# Shaping a nanobody against a CGNR zinc finger protein

The target was a zinc finger CGNR domain-containing protein from Actinomycetes, possibly a single domain of it. Its binding site combined helical surface with adjoining loops, mixing hydrophobic and acidic side chains.

Target sequence: MEFPLLGTEPLAVEFANTWYDDGAVDYLATPELVRGWFQAYGDAHDAGVHRVPTRDAGRVRELRGHVHRLLAAVADGRHPGPDPIAAVNDCAALAYSSVRLTWPSGGRPSASTDSATSGTTRLLAALASEAIELAAGDDRIGRCEGPGCRMLFVRTHGRRRFCHASCSQRGRQARYYRKTH

Starting nanobody: QVQLVESGGGVVQTGDSLMLSCTVSGHTSRIYASGWFRQTPRKQREFVAAIRFIDGSTIYGNSVKGRFTVSRDNAKNMVYLRMNSLKPEDTAVYFCAVPRYLYFRLRPEEVYAYWGQGTQVTVSS

Computed backbone of the complex, before any changes:
Amino acid sequence: MEFPLLGTEPLAVEFANTWYDDGAVDYLATPELVRGWFQAYGDAHDAGVHRVPTRDAGRVRELRGHVHRLLAAVADGRHPGPDPIAAVNDCAALAYSSVRLTWPSGGRPSASTDSATSGTTRLLAALASEAIELAAGDDRIGRCEGPGCRMLFVRTHGRRRFCHASCSQRGRQARYYRKTH
Amino acid sequence: QVQLVESGGGVVQTGDSLMLSCTVSGHTSRIYASGWFRQTPRKQREFVAAIRFIDGSTIYGNSVKGRFTVSRDNAKNMVYLRMNSLKPEDTAVYFCAVPRYLYFRLRPEEVYAYWGQGTQVTVSS
């Protein structure tokens, strides 16, 4: 399993692309695959962005479904419905910190900033926030026009039709595979 | 909009140390990482180092690994490049850069949307 799939796109777009062909291809189908995706290294020297515990895999997959639906709808020029919007908003809100007061009896008061999110929650909040920025921002999202490739990508120029220069290579690999089987 | 200002460049001797600073201002709540690049007149920009803000992880170019350290001061919105054991080959204009989005890969200069003006480092033999 080689991640990231494109390697050149924002992480939220790479995340959305883990769901393909109406779920016939699900790169996050198991807790091991979820963990593998977050440990994927864009550069050969990195540990993954975050190690996701097995118990959190369901939360990851749930947000992925909503991010995919949101960004796919943006790419298609459609409204995604209320559920993906609510889900990314709720998840993004988990990134905020709060100020807490501690005042022991007989002691002095102190204030601290409480960032109450776990590592997984913090990463998911960042992905949700990025998805919101992509959906609402000036950058356009497209779908690859390569044969058998419908991956989402950010349009860096207005007539870009393919997700990456390597998309033709992926098309060649898929055609070769079909010829030998 | 993000603005970047490098400082700390200068002329030093082989074997010296130098620390570059990068002040990051503007919409800093959306900044996920910072990178350092360098350029000599005859070459394309070379990746030097990067730091991811979400977990503090660092990445180094092969020519500087073990000699350079990238770090961040979140409170001051400052990124630093400490350069030790400097060689004449390190002579270049050093640029601070920030990507537009959260990316898997931080070595390709194409992911960086915001660039400083650069600061000259000259290492005498």

Residues are numbered sequentially along each chain, without an antibody numbering scheme. All structures and binding effects here came from prediction rather than measurement. Each trial was built on, and compared with, the best design so far, called the incumbent.

## The aromatic stretch of CDR3 and its neighbors

Trial 1 put tryptophan in place of the binder's Tyr103, which lay against the target loop of Thr8, Glu9 and Pro10. The swap was predicted to weaken binding. Tryptophan kept those contacts, but the binder's Tyr101 lost target Glu130, and its Arg30 switched salt bridges from Glu133 to Asp139. The larger ring may have unsettled its neighbors.

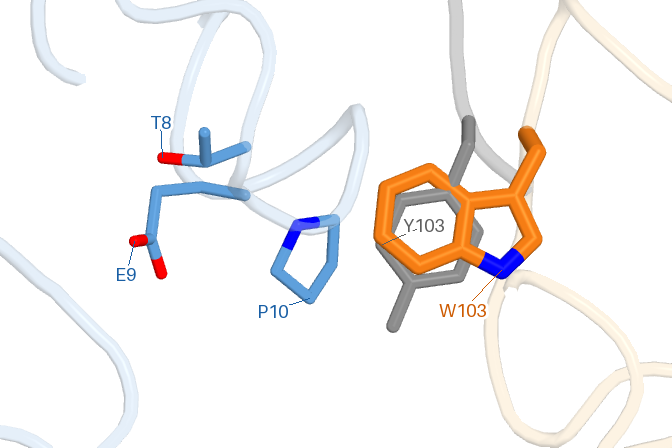
Tryptophan in place of Tyr103 beside target Thr8, Glu9 and Pro10, with the old side chain gray, the new one orange and target residues blue. Throughout, dashed lines are the polar contacts of just the one model drawn; the text goes by what most predictions agree on, which may be fewer bonds.

Trial 2 combined methionine in place of Ile54, in CDR2, with glycine in place of Tyr101. The isoleucine had touched target Leu123, while the tyrosine covered Pro10, Glu130 and Leu134 and hydrogen-bonded to Asp139. The pair was computed to be strongly unfavorable. The nanobody could not be placed reliably; losing the ring was a plausible cause, though neither swap was isolated.

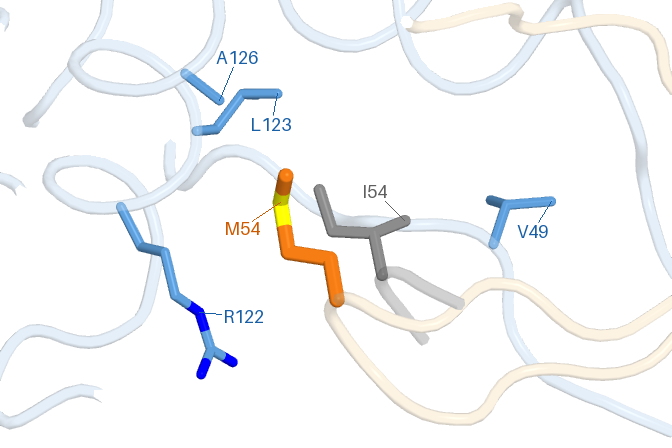
Methionine in place of Ile54, with target Val49, Arg122, Leu123 and Ala126.

Trial 3 placed histidine at the binder's Arg52, which had formed a salt bridge with target Asp46, and arginine at Tyr101, the ring over Pro10. The result was inferior by the score. The nanobody shifted, His52 met target Gly48, and Arg101 retained tyrosine's packing partners while pairing with Asp139. That new salt bridge was apparently not enough, but either swap could have caused the decline.

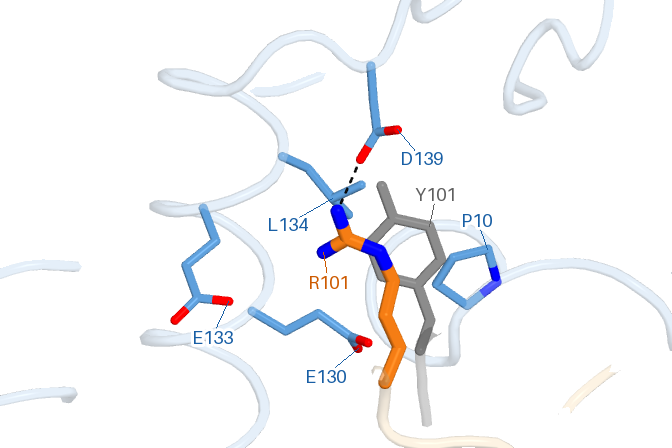
Arginine in place of Tyr101, with target Pro10, Glu130, Glu133, Leu134 and Asp139.

Trial 4 put lysine in place of both Leu102 and Arg105 in CDR3. The leucine had rested on target Leu11, its backbone hydrogen-bonding to Leu11's backbone and to Glu130; the arginine had touched Gly42. Predicted binding weakened sharply, and no dependable arrangement emerged. A charge beside hydrophobic Leu11 was a likely liability, although the other lysine may have contributed.

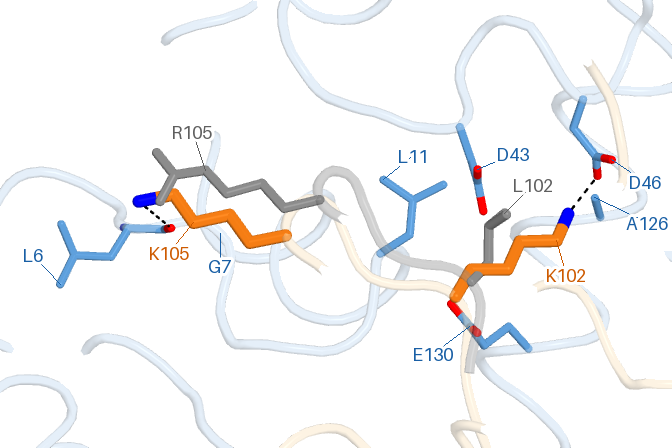
Lysines in place of Leu102 and Arg105, with target Leu6, Gly7, Leu11, Asp43, Asp46, Ala126 and Glu130.

Trial 5 tried leucine in place of the binder's Tyr103, the ring along target Thr8 to Pro10. This was far inferior by the score. Leucine lost Thr8 and only grazed Glu9 and Pro10. Taken with the tryptophan result, this suggested that the loop suited a flat ring of moderate size.

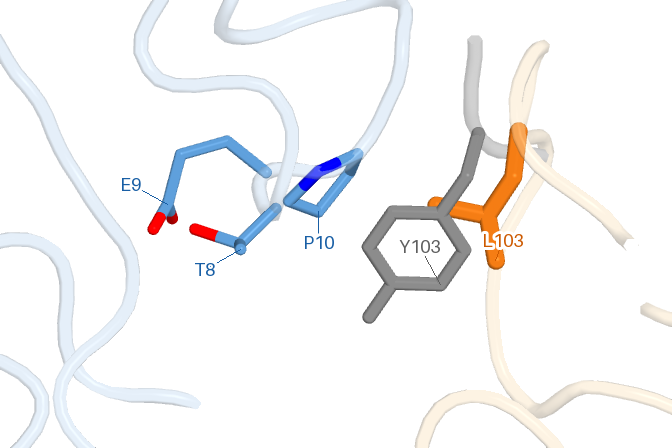
Leucine in place of Tyr103, with target Thr8, Glu9 and Pro10.

Trial 6 introduced histidine in place of CDR1's Arg30, the salt-bridge partner of target Glu133, and tryptophan in place of Leu102, beside target Leu11. Together they were computed to be unfavorable. Trp102 kept the backbone hydrogen bonds and also reached Leu123, Ala126 and Leu127, whereas His30 touched Glu133 without the salt bridge. The lost charge pair or the added bulk may have outweighed the wider hydrophobic contact.

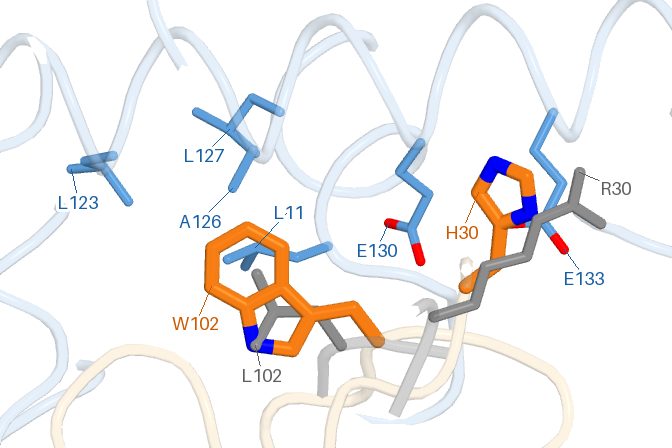
Tryptophan in place of Leu102 and histidine in place of Arg30, with target Leu11, Leu123, Ala126, Leu127, Glu130 and Glu133.

## Around target Asp43 and Asp46

Trial 7 put histidine in place of Thr58 and tyrosine in place of Ile59, both in CDR2. Threonine had brushed target Asp46, and isoleucine had lain against Asp43 and Asp46. Predicted binding was essentially unchanged. His58 made no lasting contact and Tyr59 only skimmed Asp46, suggesting that this edge contributed little.

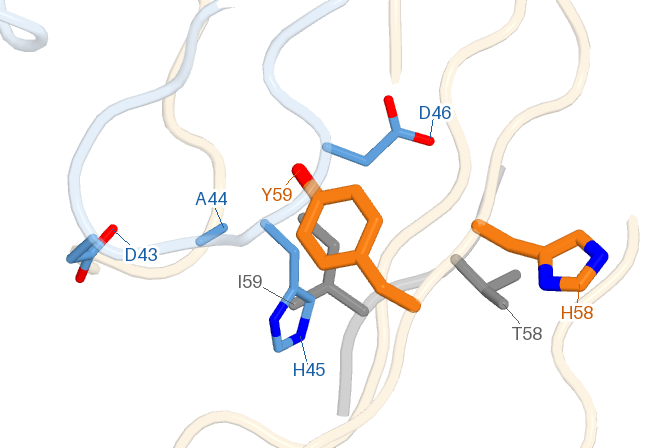
Tyrosine in place of Ile59 and histidine in place of Thr58, with target Asp43, Ala44, His45 and Asp46.

Trial 8 tested histidine in place of CDR3's Leu106, whose backbone hydrogen-bonded to target Asp43. It was computed to be strongly unfavorable. The hydrogen bond disappeared, histidine hardly reached Asp43 or Asp46, and the binder's Tyr103 lost target Pro10. A polar ring here may have disturbed the wider CDR3 loop.

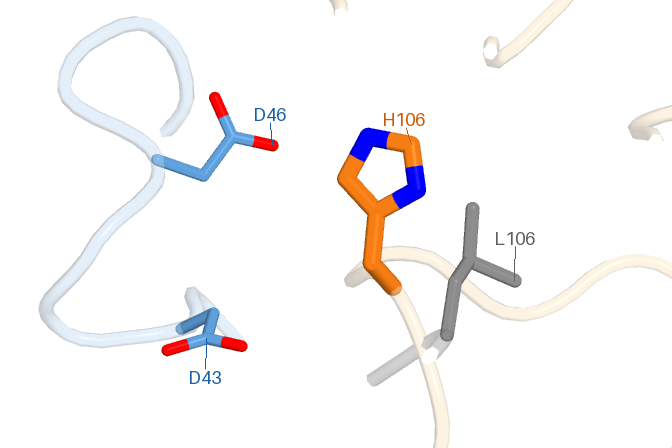
Histidine in place of Leu106, with target Asp43 and Asp46 and the old binder overlaid on the new pose.

Trial 9 used leucine in place of the binder's Ile59, next to target Asp43 and Asp46. The score hardly moved. Leucine kept only Asp46, while the binder's Ser29 gained a hydrogen bond to target Glu133. A similar aliphatic side chain seemed to serve equally well.

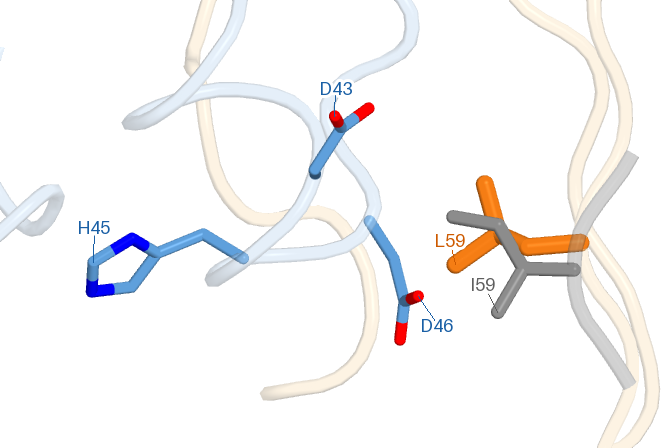
Leucine in place of Ile59, with target Asp43, His45 and Asp46.

Trial 10 paired glycine in place of the binder's Asp55, which had grazed target Gly48 and Val49, with isoleucine in place of Leu106, the backbone partner of Asp43. The combination was computed to be neutral. The nanobody moved, neither new residue held a contact, and its Arg72 approached the like-charged target Arg122. The Asp43 hydrogen bond thus seemed dispensable, making its loss an incomplete explanation for trial 8.

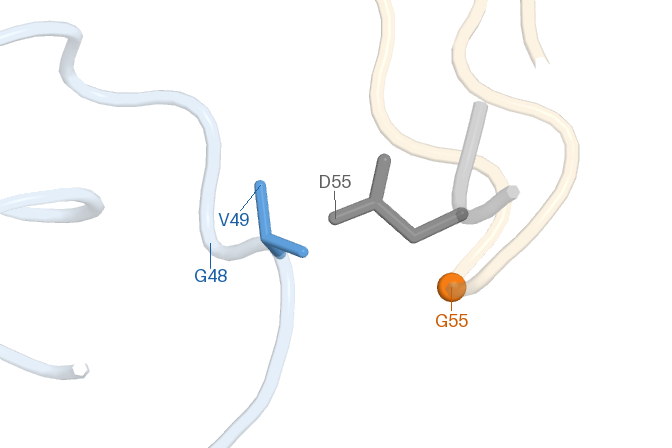
Glycine in place of Asp55, with target Gly48 and Val49.

Trial 11 put tyrosine alone in place of the binder's Ile59, still against target Asp43 and Asp46. This was predicted to weaken binding. The ring settled on Ala47, and the binder's Arg107 gained a salt bridge with Asp46. The contacts did not explain why tyrosine had fared better alongside His58.

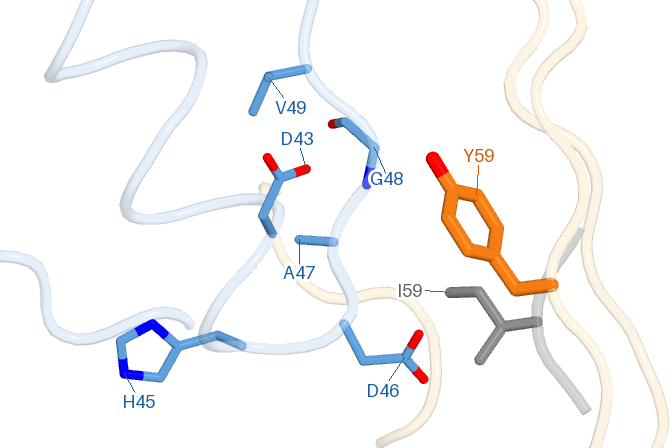
Tyrosine in place of Ile59, with target Asp43, His45, Asp46, Ala47, Gly48 and Val49.

Trial 12 placed asparagine at the binder's Arg52, the salt-bridge partner of target Asp46. The swap was predicted to strengthen binding, and this design replaced the starting nanobody as the incumbent. Asn52 only brushed target His50, but the nanobody repositioned and its Arg105 met His45. A short, neutral side chain may have allowed a better fit, worth more than the salt bridge.

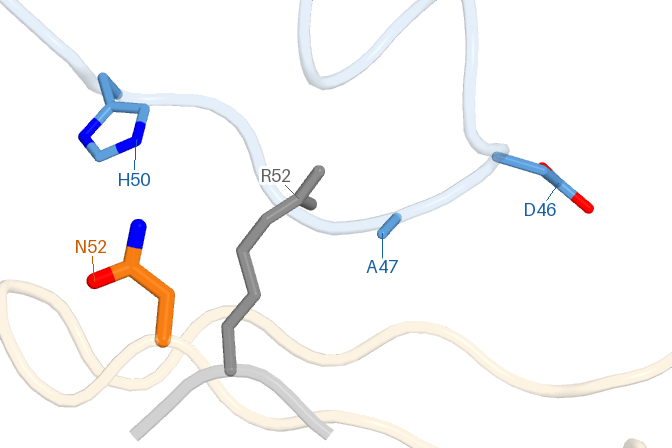
Asparagine in place of Arg52, with target Asp46, Ala47 and His50.

## The rim from CDR1 to CDR3

Trial 13 combined phenylalanine in place of the binder's Ser29 with isoleucine in place of Leu106; neither old residue made a persistent target contact in the incumbent. The design was superior by the score, and both swaps were carried forward. Phe29 grazed target Glu133, and with another shift, Ile106 lay against His45 as the binder's Arg105 left it. Asn52 now touched His45 and hydrogen-bonded to target Tyr41, while the binder's Ser57 bonded to His45's backbone. This network probably helped, though neither swap could be credited alone.

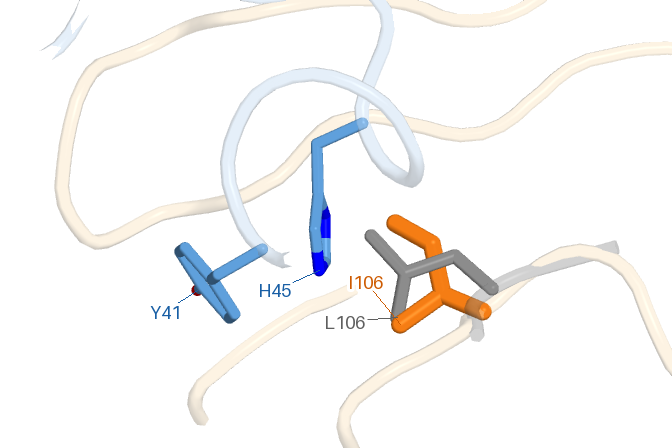
Isoleucine in place of Leu106, with target Tyr41 and His45.

Trial 14 tried valine in place of the binder's Ile54, now against target Arg122, Leu123 and Ala126. Predicted binding held about level, so isoleucine stayed. The shorter valine lost only Leu123, apparently a minor contact.

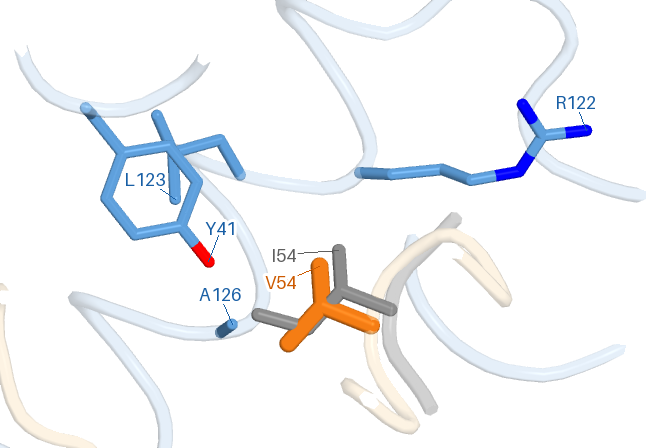
Valine in place of Ile54, with target Tyr41, Arg122, Leu123 and Ala126.

Trial 15 put valine in place of the binder's Ile106, beside target His45. It was computed to make little difference, and the incumbent stood. Valine still touched His45, although Asn52 no longer packed there. Either branched hydrophobic residue appeared adequate.

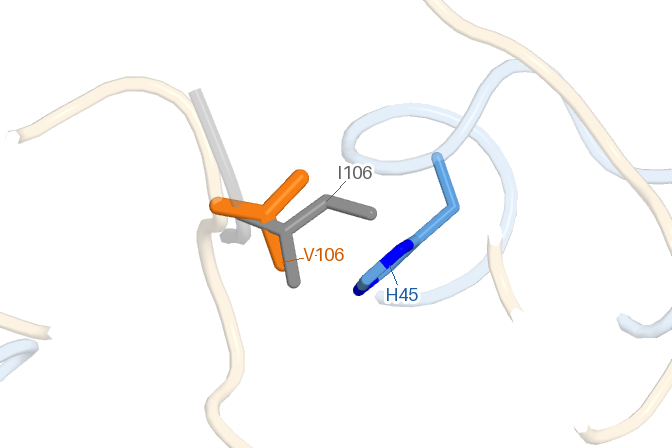
Valine in place of Ile106, with target His45.

## The whole interface

The best design came from trial 13, carrying Phe29, Asn52 and Ile106. It was far superior to the start by the score, with a confidently predicted interface.

Final nanobody: QVQLVESGGGVVQTGDSLMLSCTVSGHTFRIYASGWFRQTPRKQREFVAAINFIDGSTIYGNSVKGRFTVSRDNAKNMVYLRMNSLKPEDTAVYFCAVPRYLYFRIRPEEVYAYWGQGTQVTVSS

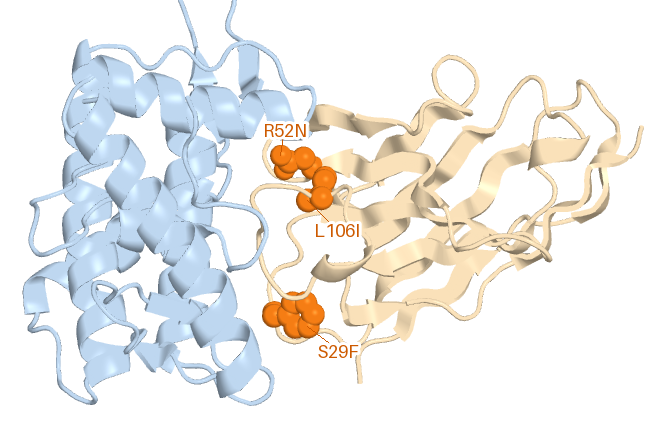
The final complex, with the target pale blue, the binder pale orange and side chains differing from the start as orange spheres.

The predictions favored a CDR3 core with Tyr101 across target Pro10 and Leu134 and bonded to Asp139, Leu102 held against Leu11 by side chain and backbone, and Tyr103 along Thr8 to Pro10. The binder's Phe104, never varied, covered target Leu11, Ala40, Tyr41 and Ala44, while its Arg100 paired with Glu133.

Around that core, they favored asparagine at binder position 52, hydrogen-bonding to target Tyr41 and His45, and aliphatic side chains at 54, 59 and 106. They disfavored leucine or tryptophan at 103, histidine at 106 and tyrosine alone at 59. Replacing Tyr101 or Leu102 also looked risky, though only paired swaps tested this. Despite the site's many acidic residues, an added salt bridge did not assure stronger predicted binding.